Designing an antibody Fv against an ASCH domain protein

The target was an ASCH domain-containing protein from Eubacteriales. Its site consisted largely of strands, bordered by loops and helices.

Target sequence: MERFKGSTARLKMKKMILDGGYFNDTEYICKVAAYEKEQANIYLLTGKTELPEFSLDAIYECVLDEEEQETACAGVIRERYWSKHGKVLVFHIENGFYKKNVN

Starting Fv: VH: EVHLLESGGNLVQPGGSLRLSCAASGFTEPFRDNSWVRQAPGKGLEWVSGVNVVIDITDYADAVKGRFTITRDNSKNTLYLQMNSLRAEDTAIYYCAKKDSGSPGLPLDSWGQGTLVTVSS VL: DIQMTQSPSSLSASVGDRVTITCQASQDILNALAWYQQKPGKAPELRIYDARSLETGVPSRFSGSGSGTDFTFTISSLQPEDIATYYCQQSLKTPLTFGPGTKVDIK

One target strand ran from Arg78 through Glu79, Arg80 and Tyr81 to Trp82, then continued into a loop of Ser83, Lys84 and His85. Glu36 and Tyr43 lay nearby. HC and LC mark the binder's heavy and light chains, and residues without a chain label belong to the target. Numbering is sequential along each chain, not by an antibody scheme. All structures and binding effects here were computed, so they are plausible guesses rather than measurements. Each variant was built on the baseline, the best design up to that point.

The first variant, HC T58D + LC L30E, was predicted to weaken binding greatly. The backbone of HC Thr58 had hydrogen-bonded to Lys84, and LC Leu30 had rested against Pro52. The variant could not be placed reliably. A charged glutamate may be a poor partner for proline's nonpolar ring, though neither mutation was tested alone.

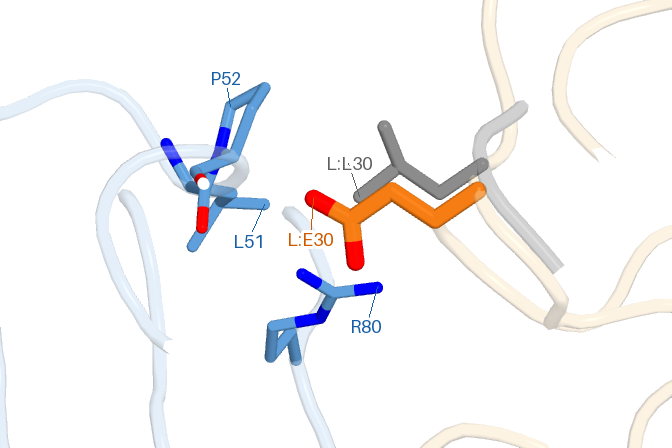
LC L30E is overlaid on the earlier pose near Leu51, Pro52 and Arg80, with the old side chain gray, the new one orange and target residues blue. Each close-up shows one of several predicted models, with close polar atoms joined by dashes; some don't hold up in repeat predictions, and the text doesn't count them.

With HC V54I + HC D56I, predicted affinity fell sharply. In CDR-H2, HC Val54 had packed against Glu36 and Tyr43, while HC Asp56 made a backbone hydrogen bond to His85. No dependable pose emerged. The extra methyl group may have crowded the valine's niche, or replacing aspartate may have reshaped the loop.

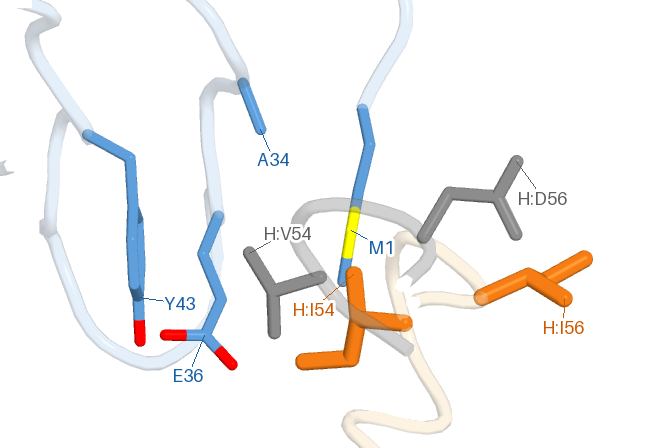
HC V54I + HC D56I is overlaid on the earlier pose beside Met1, Ala34, Glu36 and Tyr43.

HC S101H + HC G105R + LC S91L was predicted to be strongly deleterious. These small CDR3 residues had only grazed the target: HC Ser101 at Gln39, HC Gly105 at Arg78 and Glu79, and LC Ser91 at Tyr81. Every replacement was larger, which suggested crowding, but the new pose was too uncertain to confirm it.

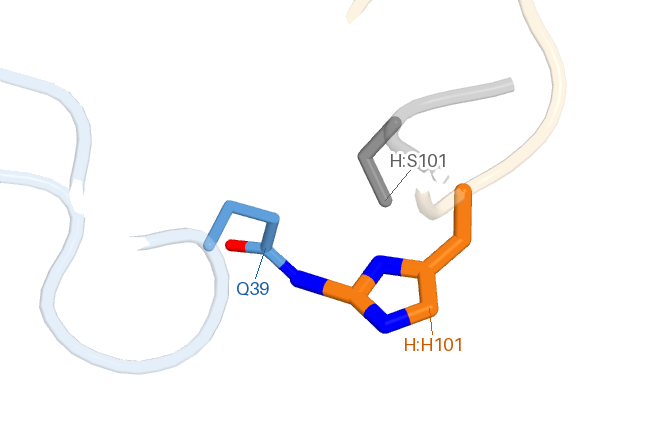
HC S101H is shown with Gln39.

HC D33W + HC I57L + HC P104S was predicted to strengthen binding and replaced the starting design as the baseline. HC Pro104 had skimmed Arg78 and Glu79, whereas serine packed against Leu56 and made a backbone-to-backbone hydrogen bond with Arg80. Serine has the amide hydrogen and flexibility that proline lacks, which may have allowed this pairing. HC Trp33 brushed Ser83, where aspartate had held no steady contact. HC Leu57 kept the packing on His85 but lost that on Ser83.

The whole pose also shifted. HC Pro30 met Gln39, HC Asn52 hydrogen-bonded to Tyr81, and HC Asp59 bonded to the Lys84 backbone. Hydrogen bonds from HC Thr58 to Lys84 and LC Asn31 to Arg80 disappeared. No single mutation could take the credit.

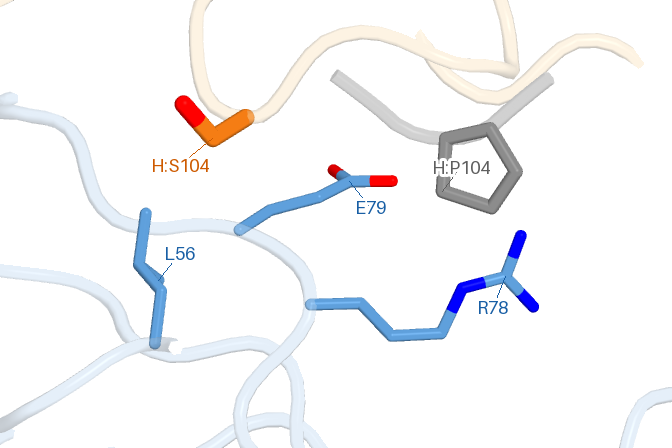
HC P104S is shown near Leu56, Arg78 and Glu79, with the old binder laid onto the new pose.

For HC I55Y + LC L92H + LC T94G, predicted binding was far weaker. HC Ile55 had lain against Ala33 and Tyr43, and both LC residues had paired with the Trp82 backbone. No trustworthy pose remained. Tyrosine may have been too bulky, or glycine may have loosened CDR-L3.

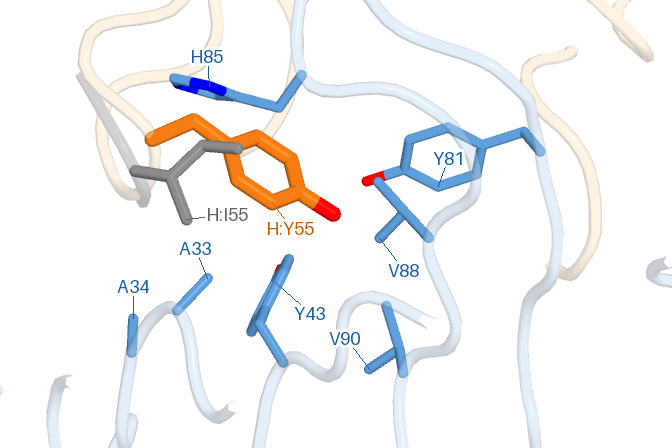
HC I55Y is overlaid on the earlier pose among residues including Ala33, Tyr43, Tyr81 and His85.

LC T94I alone raised predicted affinity and was carried forward. Isoleucine preserved the backbone pairing with Trp82 and added packing against Ser83. Beta-branched like threonine, it probably supported the same extended backbone while offering more nonpolar surface. Elsewhere, HC Thr58 regained its hydrogen bond to Lys84 as HC Asp59 lost its own.

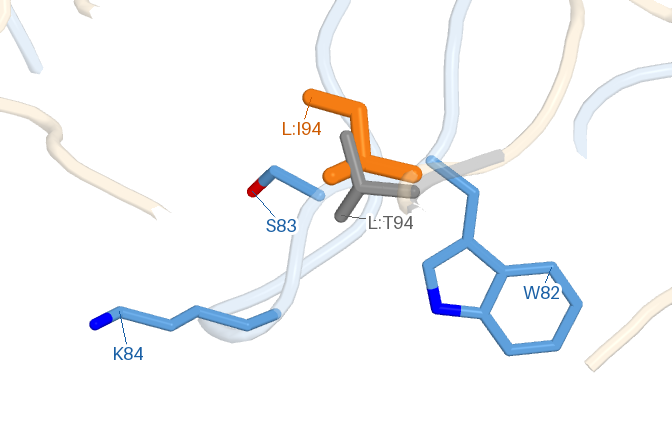
LC T94I is shown beside Trp82, Ser83 and Lys84.

HC P30S + HC R32K + LC K93R was predicted to be neutral, so the baseline stood. HC Arg32 had formed salt bridges with Glu36 and Glu79, and lysine kept only the latter. HC Ser30 lost proline's contact with Gln39, and HC Asp59 stopped packing against Lys84. LC Arg93 lay against Trp82 as lysine had. The lost contacts seemed dispensable in this combination.

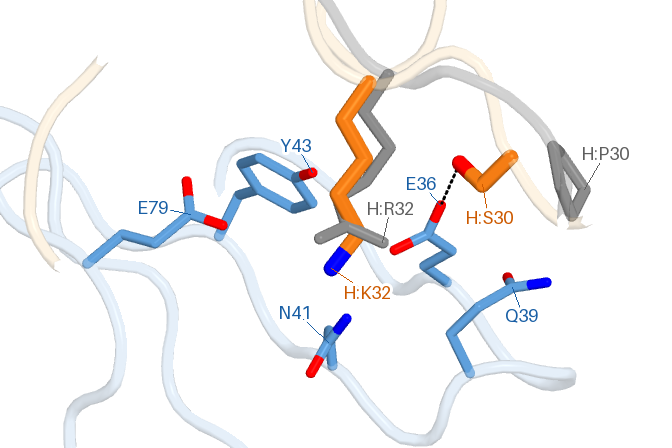
HC R32K + HC P30S is shown with Glu36, Gln39, Asn41, Tyr43 and Glu79.

HC L57I + HC D59E had a strongly negative predicted effect. HC Ile57 kept leucine's contact with His85 but not with Lys84. The longer HC Glu59 still packed against Lys84 and added hydrogen bonds to its backbone and to His85, while HC Ser103 paired with the Arg78 backbone. However, HC Thr58 lost its bond to Lys84, HC Arg32 its bridge to Glu79, and HC Pro30 its contact with Gln39. New hydrogen bonds evidently did not guarantee a gain, and the contacts did not explain so large a drop.

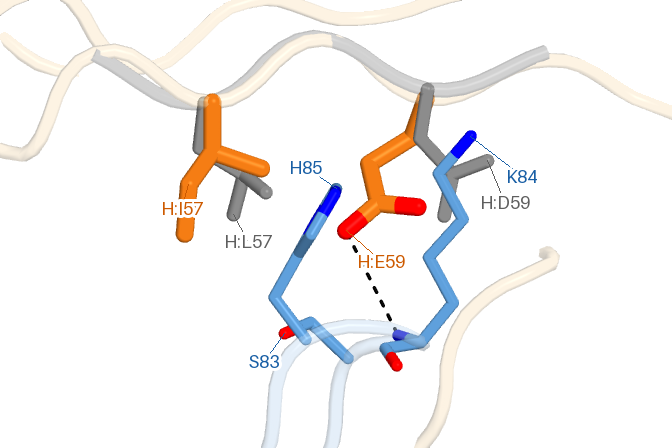
HC D59E + HC L57I is shown beside Ser83, Lys84 and His85.

HC R32K + HC W33Y left predicted affinity about unchanged and was not kept. Lysine gave up arginine's salt bridges and only grazed Asn41, Tyr43 and Glu79. Tyrosine packed against Tyr81, where the baseline's tryptophan had no steady contact. HC Ile55 gained Val88, LC Ile94 gained Tyr81, and the HC Thr58 bond moved from Lys84 to His85. HC Pro30 and HC Asp59 lost their packing, so gains and losses may have cancelled.

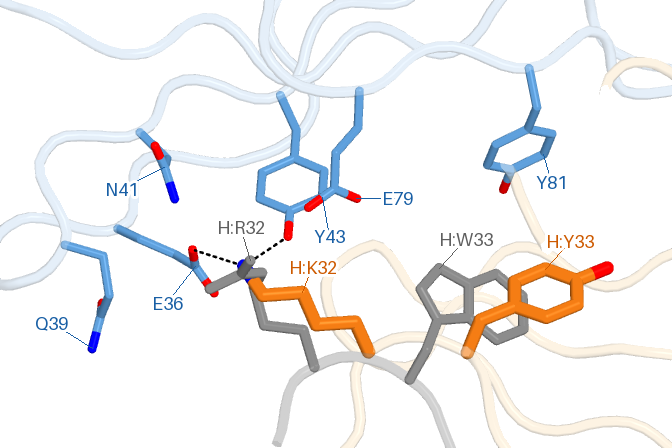
HC R32K + HC W33Y is shown with residues including Glu36, Tyr43, Glu79 and Tyr81.

HC K99N was predicted to weaken binding severely. This CDR-H3 lysine had formed a salt bridge with Glu79, whereas the shorter, uncharged asparagine made no lasting contact. HC Asp59 also left Lys84, but neutral variants had shared that loss, making the salt bridge the likelier cause.

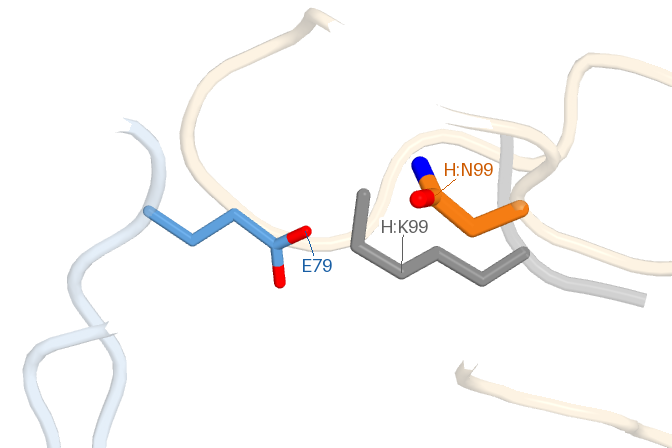
HC K99N is shown with Glu79.

With HC R32F + HC D59T, predicted binding was much weaker. HC Arg32 had bridged Glu36 and Glu79, and HC Asp59 had packed against Lys84. The variant's placement was unreliable. An aromatic ring may have suited the acidic patch less than arginine or lysine did, although the threonine could also have contributed.

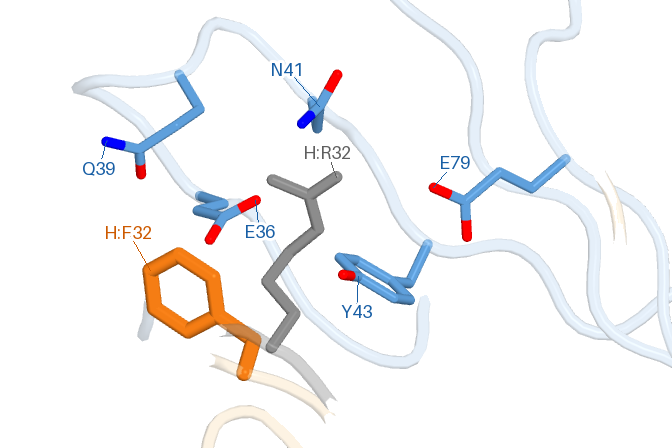
HC R32F is overlaid on the earlier pose near Glu36, Gln39, Asn41, Tyr43 and Glu79.

LC K93R on its own was predicted to be neutral and was not adopted. Both side chains packed against Trp82, presumably because either could lay a long stem along the indole ring.

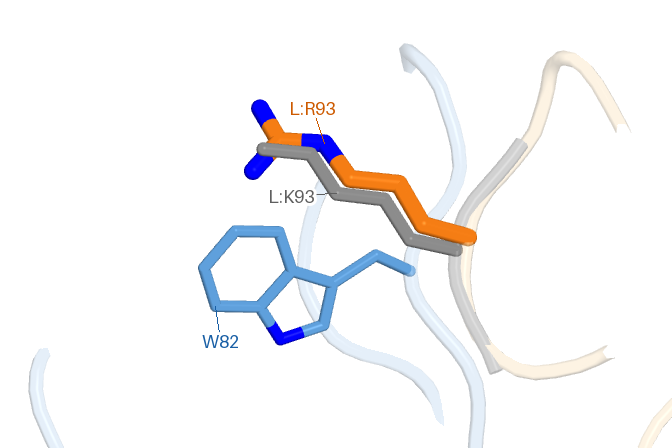
LC K93R is shown with Trp82.

HC W33V + HC V54E + HC T58S made predicted affinity fall steeply. HC Val54 had nestled against Met1, Glu36 and Tyr43, HC Thr58 had bonded to Lys84, and HC Trp33 had lacked a steady partner. Repulsion between the new glutamate and Glu36 was plausible, but with simultaneous changes and no credible pose, it remained a guess.

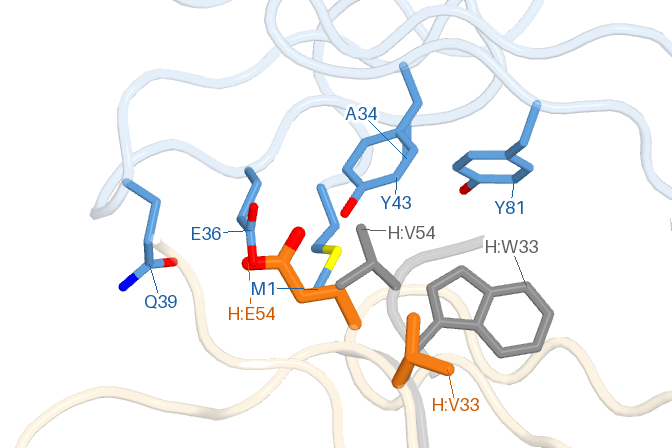
HC V54E + HC W33V is overlaid on the earlier pose among residues including Met1, Glu36, Tyr43 and Tyr81.

HC P30N + HC S103R was predicted to be deleterious. Asparagine lost proline's contact with Gln39, and HC Arg103 merely skimmed Arg78 and Glu79, as serine had. HC Arg32 traded its Glu79 salt bridge for packing against Gln39, while the HC Gly102 backbone bonded to Glu79. The added charge found no salt bridge, but the contacts gave no clear cause for the decline.

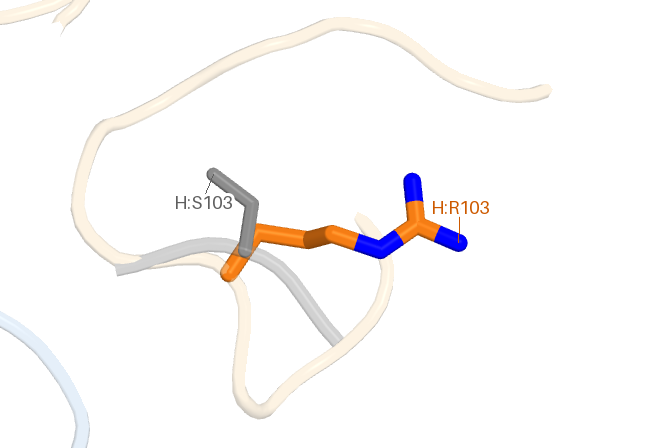
HC S103R is shown with no target residue close enough to draw.

HC R32K + LC S91G was predicted to be beneficial and became the baseline. Lysine packed against Glu36 in place of arginine's salt bridges, and HC Pro30 left Gln39. LC Gly91 lightly touched Tyr81, where serine had made no steady contact. Earlier variants containing HC R32K had been neutral, so removing the serine side chain may have eased the fit, but neither mutation was isolated.

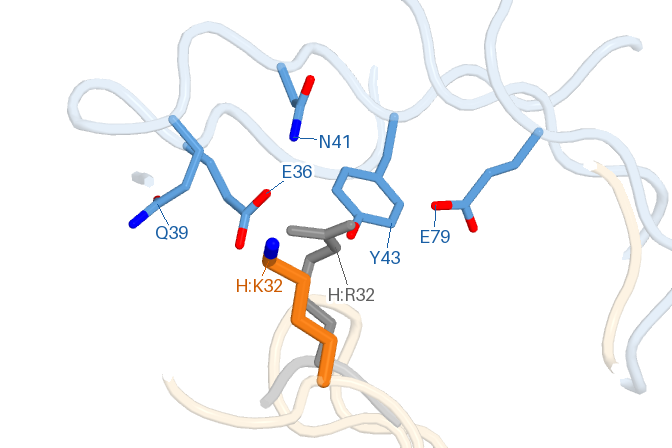
HC R32K is shown with Glu36, Gln39, Asn41, Tyr43 and Glu79.

This variant was the best overall, with a confidently modelled interface and far stronger predicted binding than the start. It carried HC R32K + HC D33W + HC I57L + HC P104S + LC S91G + LC T94I.

Final Fv: VH: EVHLLESGGNLVQPGGSLRLSCAASGFTEPFKWNSWVRQAPGKGLEWVSGVNVVIDLTDYADAVKGRFTITRDNSKNTLYLQMNSLRAEDTAIYYCAKKDSGSSGLPLDSWGQGTLVTVSS VL: DIQMTQSPSSLSASVGDRVTITCQASQDILNALAWYQQKPGKAPELRIYDARSLETGVPSRFSGSGSGTDFTFTISSLQPEDIATYYCQQGLKIPLTFGPGTKVDIK

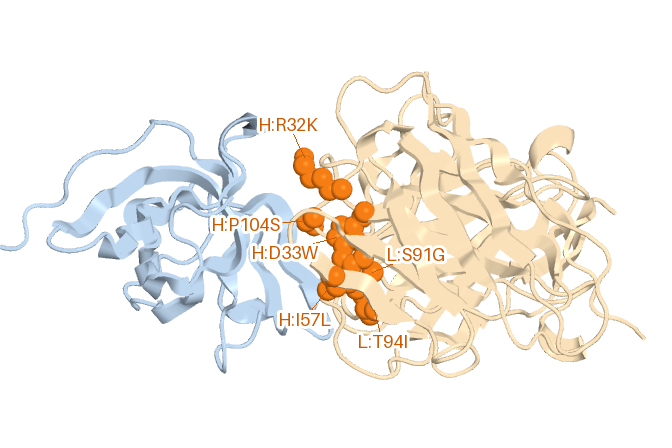
The final complex is shown with the target pale blue, the binder pale orange and side chains that differ from the start as orange spheres.

Overall, the predictions favored backbone pairing along the target strand, with HC Ser104 meeting Arg80, and LC Leu92 and LC Ile94 meeting Trp82. The clearest side-chain preferences, from single mutations, were a positive charge at HC 99 facing Glu79 and a branched nonpolar residue at LC 94 beside Ser83. Lysine and arginine served equally at LC 93.

Less directly, they favored aliphatic residues at HC 54 and 55 against Tyr43, HC 57 against His85 and LC 30 against Pro52, with a basic residue at HC 32 near Glu36. In the final model, HC Trp33, HC Asn52 and HC Leu106 surrounded Tyr81, while the CDR-H2 backbone held Lys84 and His85. The predictions argued against losing the HC Lys99 charge and, from combined mutations only, against acids at HC 54 or LC 30, aromatic rings at HC 32 or 55, replacing HC Asp59, and enlarging the small CDR3 residues at HC 101, 103 and 105 and LC 91.